The target is a nuclear transport factor 2 family protein from the Terrabacteria group, or possibly one domain of it.

Target sequence: MGSRSEDVDAVTEVATEYFQAWFAGDGDRMRAVLHPALAKRTRAAPGTHSLALHEDPVETLVADTAGGEGTGFVPWQEVTVLDVVRDIATVKVHSEPFDEYLHLARFADGWLIVNALYLTAE

Starting minibinder: MSKAERLLTLYLKEILKSPASDEEVEEALESLVRSFANKDDDPEAYRRVINYLYNLLENEIPDRDSNRFRHRIALRALESIEERIRNR

Folding the sequences together gives this model.
């Protein structure tokens, strides 16, 4: 079990890699930072009263990444680790296309993203 | 392309894949068009946004069996929005 400072660095690195993989169109790098049961969500009908959520399971996100969905954006992000509690963490990432809240958990081989809630920029 | 066009592409893909109802999809598309068109003082801004979304539906986002019905609803919604804007 790493120190809190080491955990903040590790979580920062995973969140950074998550966005950089998307910007690079690299599906293998994307898959490497995600838990296979990832719950990634955004509002399905923004600007309305709808309760519907759009969901991006791992296979969809990996395929969209590999298809180059992110390759046209400025490949920059600002990662803020909001909290680390033992084996879980909350991270905020700001970028050109998204503001995103991530939940990460520590597993045997390192930290993985397990939840993401995002907002597409206007 | 422009930042606005890249963001429109992301939004359209999200809307097409979502479980929202057909009516909610139409409302979301109208909200999207208004949000992006209202960033400019140009009266042609609505036409440019709508035409870009048409182009995405026709040329960049595949009409596959899994989303074919939603793709058709989006096309009809854009036609309806365009007609309302033209008649203002």
């Amino acid at each position: 079990m790493g120190s809190r400072s080491e955990d903040v660095d590790a979580v920062t690195e995973v969140a950074t890699e998550y966005f950089q993989a998307w910007f690079a169109g690299d599906g293998d790098r994307m898959r490497a930072v995600l838990h296979p049961a990832l719950a990634k969500r955004t509002r399905a009908a923004p600007g309305t009263h709808s309760l519907a959520l759009h969901e991006d399971p791992v296979e969809t996100l990996v395929a969209d990444t590999a298809g180059g969905e992110g390759t046209g954006f400025v490949p920059w992000q600002e990662v803020t680790v909001l909290d680390v509690v033992r084996d879980i963490a909350t991270v905020k990432v700001h970028s050109e296309p998204f503001d995103e809240y991530l939940h990460l958990a520590r597993f045997a081989d390192g930290w993985l993203i397990v939840n993401a809630l995002y907002l597409t920029a206007e | 392309m422009s930042k606005a066009e890249r963001l429109l592409t992301l939004y359209l893909k999200e809307i097409l894949k979502s479980p929202a109802s057909d009516e909610e999809v139409e409302e979301a598309l109208e909200s999207l068009v208004r949000s992006f068109a209202n960033k400019d003082d140009d009266p042609e801004a609505y036409r440019r946004v709508i035409n870009y979304l048409y182009n995405l539906l026709e040329n960049e986002i595949p009409d596959r069996d899994s989303n074919r019905f939603r793709h058709r609803i989006a096309l009809r919604a854009l036609e309806s929005i365009e007609e309302r804007i033209r008649n203002r």

All structures and binding outcomes here are computational predictions, and none has been measured.

The first candidate, E24->L, is predicted to be deleterious. In the starting design, E24 on the binder's second helix rests against the target's S50 and hydrogen bonds to it. Leucine cannot make that bond, which may be the problem, though the variant has no reliable docked position to inspect.

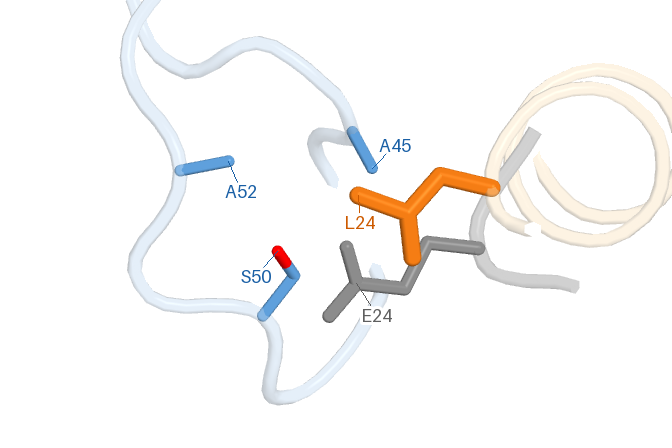
E24->L near target A45, S50 and A52, with the old side chain in gray, the new one in orange and target residues in blue. The close-ups each come from a single predicted structure, whose polar contacts are dashed; the text goes by what most predictions agree on, which may be fewer bonds.

L7->F also scores below the starting design. L7, on the binder's first helix, nestles against target F73, P97 and A121. Phenylalanine keeps the hydrophobic character, but the complex can no longer be modelled with confidence, so perhaps the rigid ring is too bulky here.

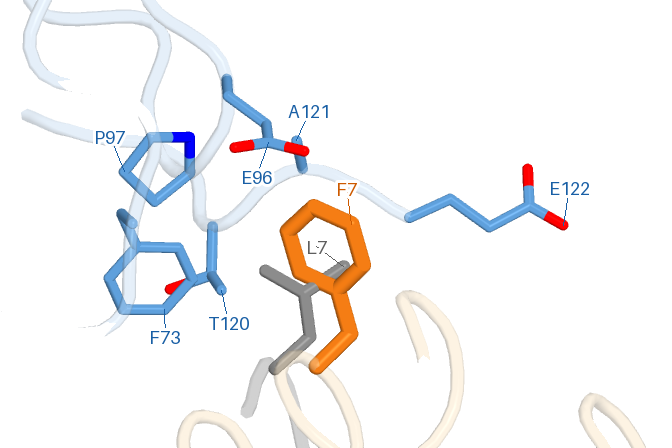
L7->F beside target F73, E96, P97, T120, A121 and E122.

With Y11->H, the modelled interface improves greatly. The tyrosine, also on the first helix, lies against target P46, T120 and A121 and hydrogen bonds to the backbone of the latter two. Histidine keeps only the T120 packing and the A121 bond, but its neighbors gain: binder K13 forms a salt bridge with target E69, E14 reaches target T42, and S18 meets target H54, although P19 leaves target L53. The smaller ring may let the whole helix settle more comfortably. This design becomes the current lead.

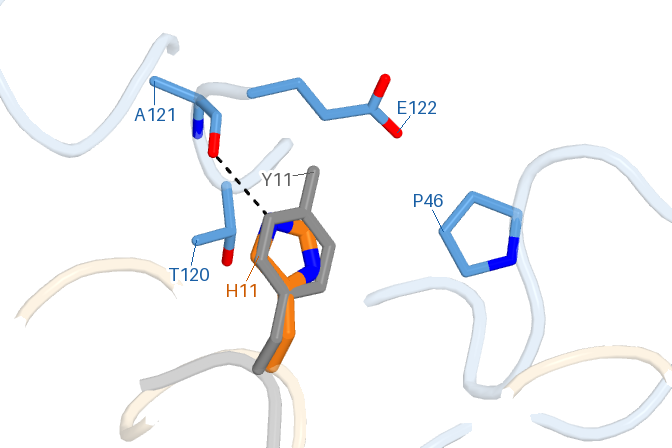
Y11->H with target P46, T120, A121 and E122.

R6->F is predicted to bind worse than the current lead. Phenylalanine covers target G72 and F73 just as the arginine does, but farther along the binder, the K13 salt bridge to target E69 and the S18 contact with target H54 disappear. A stiff ring here may nudge the first helix out of place.

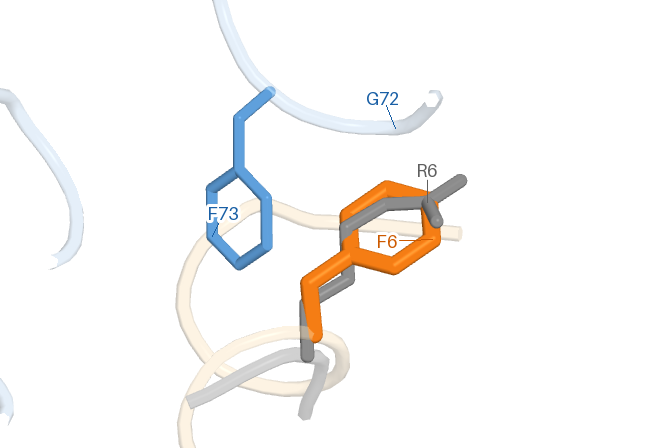
R6->F next to target G72 and F73.

The modelled interface deteriorates sharply with E24->N. Binder E24's hydrogen bond to target S50 is again at stake, and again no trustworthy pose emerges. Asparagine can form hydrogen bonds, so polarity alone seems insufficient. Glutamate's reach or charge may matter.

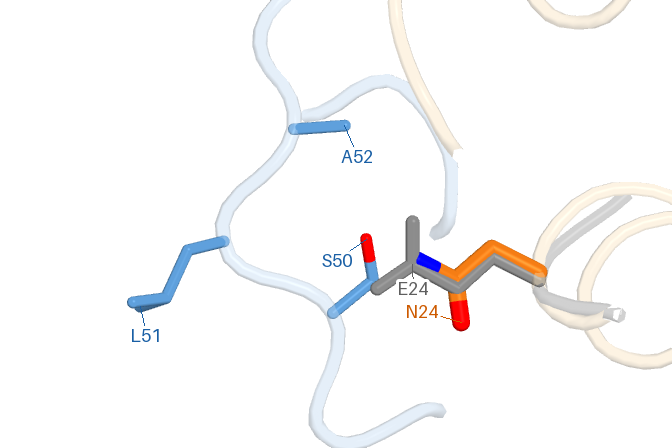
E24->N near target S50, L51 and A52, with the variant laid onto the earlier design's pose.

R6->K/T9->Y is predicted to be beneficial. Lysine stays against target F73 and hydrogen bonds to the backbone of G72, while the tyrosine just grazes target E69, where threonine had no lasting contact. Farther along, binder K13 adds a contact with target H54 and a salt bridge to D64, and binder K17 makes a backbone hydrogen bond with H54. Binder L7 loses touch with target A121. Neither change can be credited alone, and both join the current lead.

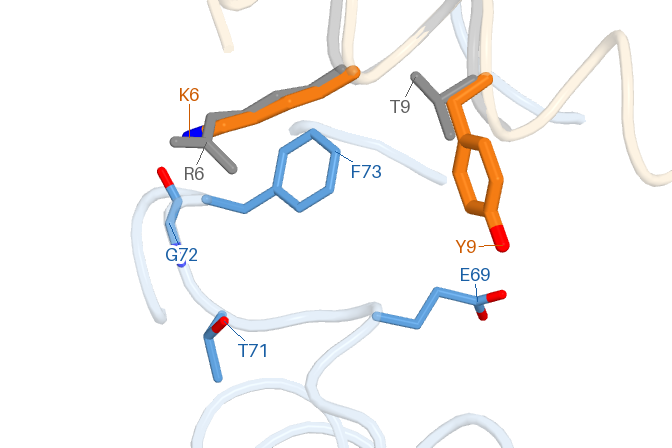
R6->K/T9->Y with target E69, T71, G72 and F73.

S35->R scores above that design and is carried forward too. The serine, on the binder's second helix, hydrogen bonds to target E122. Arginine makes a salt bridge there instead, packs against both E122 and P46, and hydrogen bonds to the P46 backbone. Its length and positive charge appear well suited to spanning an acidic residue and a nearby loop. Binder L7 also regains target A121, and H11 gains a bond to the backbone of target T120.

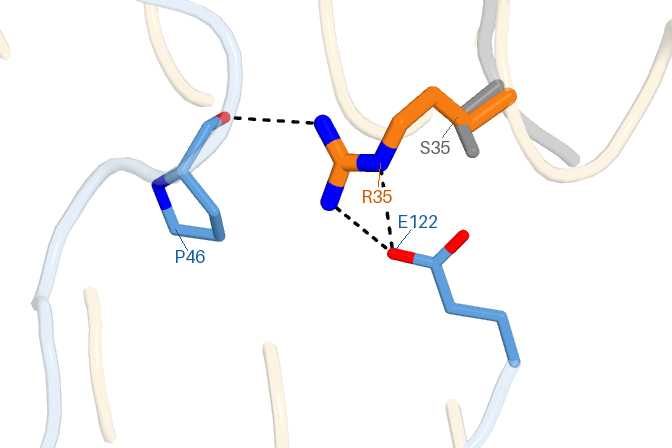
S35->R with target P46 and E122.

A20->P is predicted to be strongly deleterious. In the loop between the binder's first two helices, alanine only brushes target A52. Proline makes fuller contact, but the backbone hydrogen bond between binder K17 and target H54 is lost. Proline restricts the backbone, so it may force an unfavorable shape on this loop.

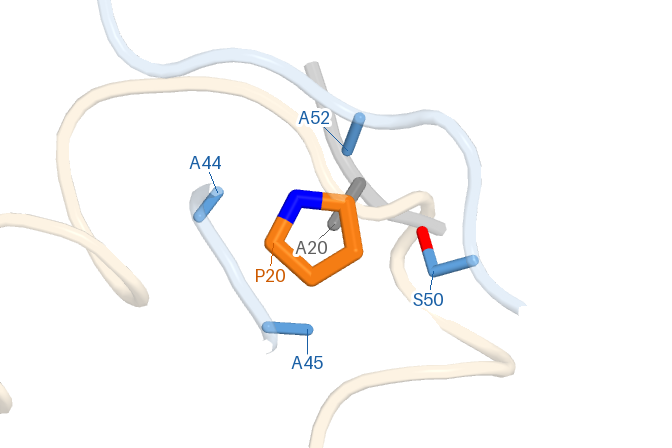
A20->P near target A44, A45, S50 and A52.

I61->P, by comparison, is predicted to be neutral. It too puts proline in a binder loop, but neither residue has a stable contact with the target, which probably explains the tolerance. The current lead keeps I61.

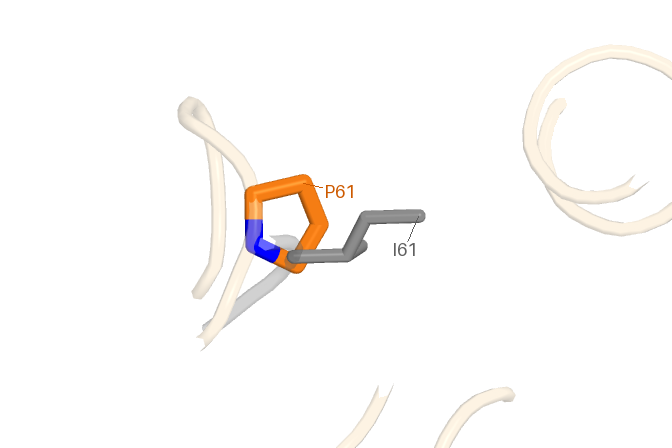
I61->P, with no target residue close enough to be drawn.

L10->F/E14->Y is predicted to bind worse. On the first helix, phenylalanine touches the same target residues as leucine: W22, E69, F73, F98 and T120. Tyrosine retains glutamate's contacts with target T42 and H54 and adds Y118, but gives up the hydrogen bond to T120. Binder K6 also shifts from target G72 toward E69. Crowding or the missing bond could be responsible, and the two changes cannot be separated.

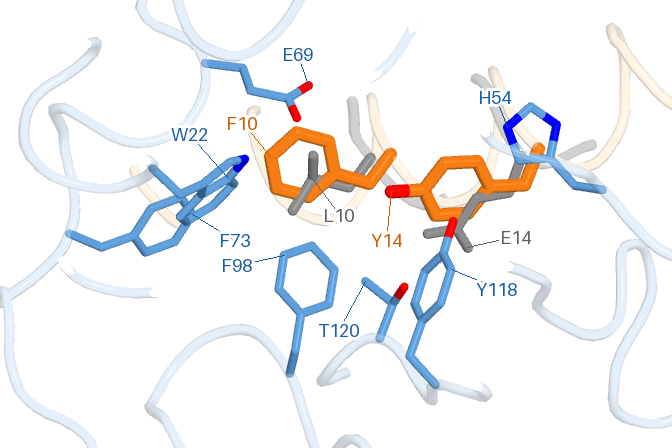
L10->F/E14->Y among target W22, H54, E69, F73, F98, Y118 and T120.

H71->V scores about level with the current lead and is not kept. The position lies on the binder's fourth helix, where neither histidine nor valine engages the target.

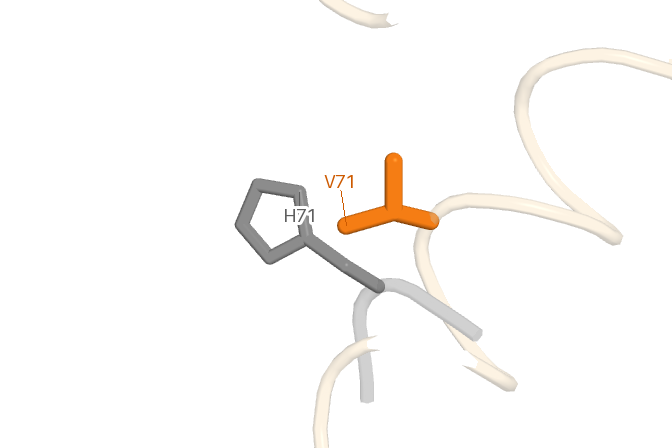
H71->V, with no target residue near enough to show.

Under P19->I, the modelled interface deteriorates. The proline, in the binder's first loop, sits against target A52, whereas isoleucine meets A44. Binder S18 gains a hydrogen bond to target H54, but K17 loses its backbone bond to that residue, and binder E24 lets go of target S50 altogether. Proline at this position may hold the loop in a shape that supports the contacts on either side.

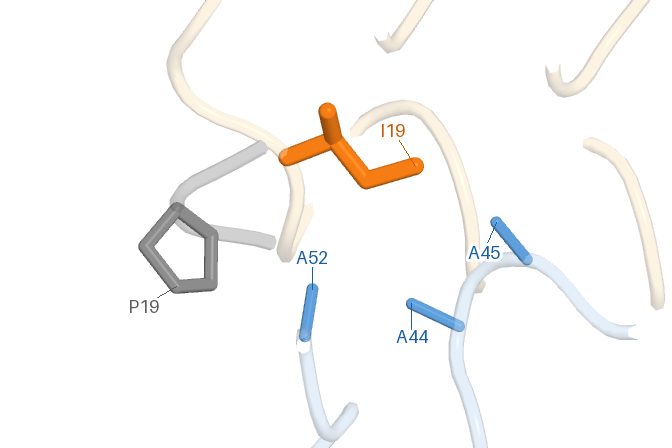
P19->I near target A44, A45 and A52, with the old binder laid onto the new pose.

D22->P/R88->A makes little predicted difference. Binder position 22 is early in the second helix and 88 is at the end of the chain, and neither holds a contact with the target before or after. The current lead stands.

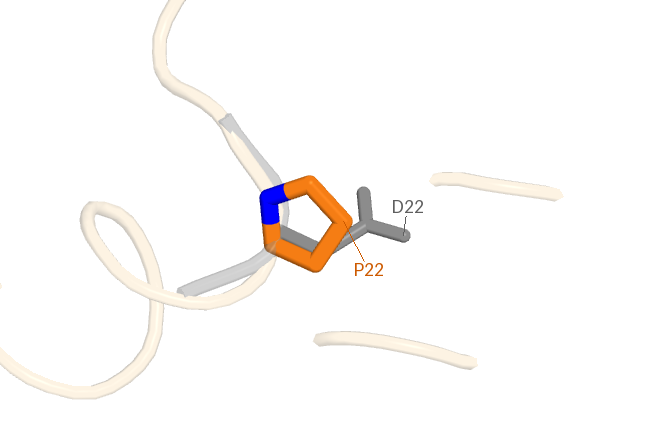
D22->P, with no target residue within drawing range.

F36->M/R88->A is likewise predicted to be neutral and is not adopted. On the binder's second helix, methionine leans on target E122 as phenylalanine does, suggesting that this contact needs no aromatic ring. Position 88 again stays clear of the target.

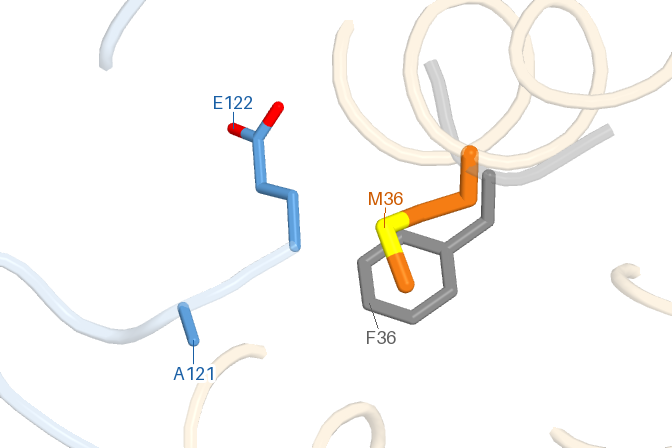
F36->M beside target A121 and E122.

R64->K leaves the modelled interface about as good as before. It exchanges one positive side chain for another in a binder loop that makes no persistent target contact at this position. R64 stays.

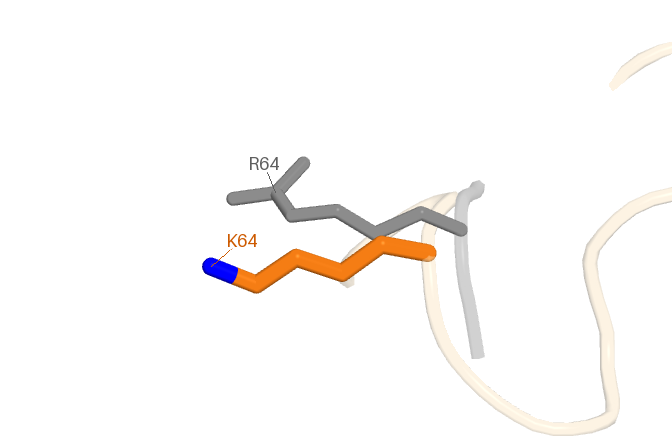
R64->K, with no target residue close enough to appear.

A74->G scores far below the current lead. Neither residue, on the binder's fourth helix, is in steady contact with the target, and the only contact lost is the bond from binder H11 to the backbone of target T120. That hardly explains so large a drop. Glycine favors helices less than alanine does, so it may loosen the fold that supports the binding face.

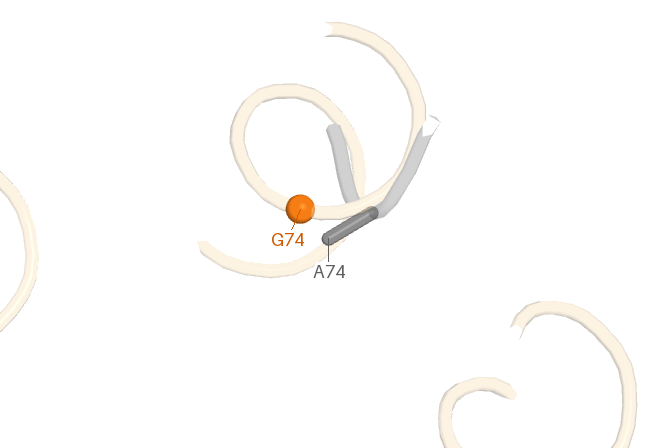
A74->G, with no target residue near enough to be drawn.

K3->Q/K6->A is predicted to bind about as well as the current lead. At the start of the first helix, K3 touches target F73 and forms a salt bridge with E96, while glutamine keeps only E96, through packing and a hydrogen bond. Alanine at 6 retains target F73 but not G72, and binder S31 loses its bond to the backbone of target P46. Neither positive charge seems essential in this setting, but the pair offers no gain and is not kept.

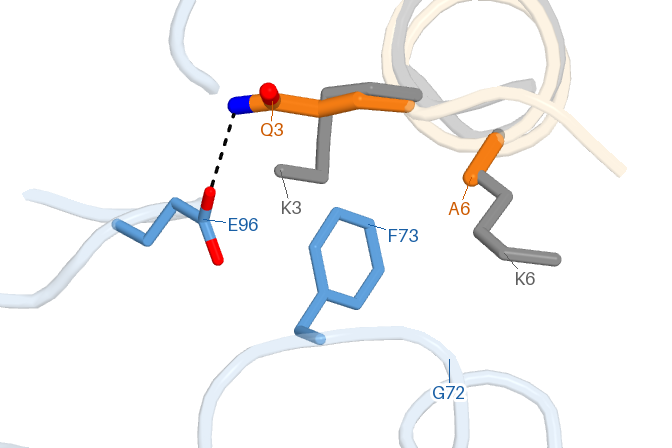
K3->Q/K6->A with target G72, F73 and E96.

E24->Y is predicted to be deleterious. Tyrosine spreads across target T48, H49 and S50 but lacks glutamate's hydrogen bond to S50. Binder S18 picks up target A44, while S31 and R35 both lose their bonds to the backbone of target P46. Broader packing apparently cannot replace glutamate, which may help align the second helix with this target loop.

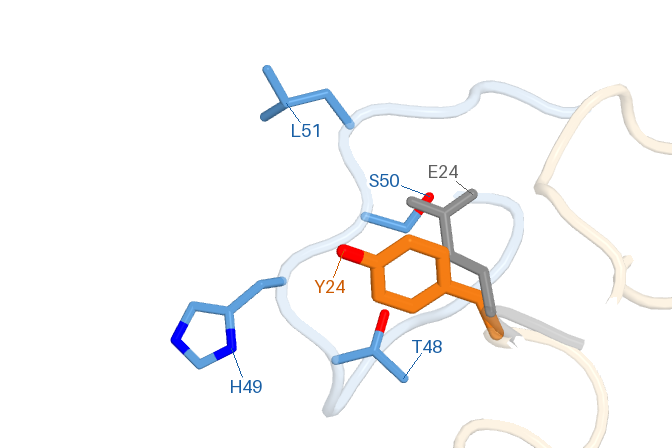
E24->Y against target T48, H49, S50 and L51.

The best design overall carries R6->K/T9->Y/Y11->H/S35->R. It has a confidently modelled interface and is predicted to bind far better than the starting design.

Final sequence: MSKAEKLLYLHLKEILKSPASDEEVEEALESLVRRFANKDDDPEAYRRVINYLYNLLENEIPDRDSNRFRHRIALRALESIEERIRNR

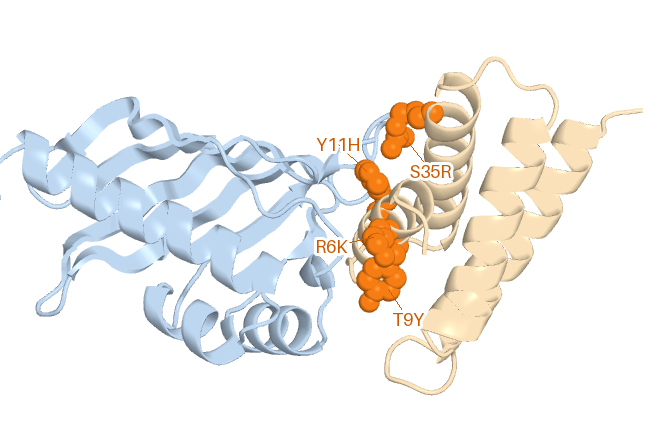
The final complex, with the target in pale blue, the binder in pale orange and the side chains that differ from the start as orange spheres.

Against this target, the predictions favor a first helix with moderately sized side chains at its center. Binder L7 covers target F73, P97 and A121, and L10 meets a largely aromatic patch that includes target W22, F73 and F98. Histidine at 11, bonded to the backbone of target T120 and A121, is much preferred to tyrosine. Charged residues flank this center: binder K13 pairs with target D64 and E69, and E14 hydrogen bonds to target T120. Positions 3 and 6 are more forgiving, accepting lysines or a glutamine and alanine pair.

On the second helix, the predictions favor glutamate at 24 for target S50, ahead of leucine, asparagine and tyrosine, and arginine at 35 to link target P46 and E122. Position 36 accepts phenylalanine or methionine. The connecting loop does best with P19 and A20, which preserve the backbone bond from binder K17 to target H54.

The changes to avoid, by these predictions, are phenylalanine at 6 or 7, the aromatic pair at 10 and 14, proline at 20, and glycine at 74, even though that position makes no steady contact with the target. The other changes tried away from the interface bring no predicted gain.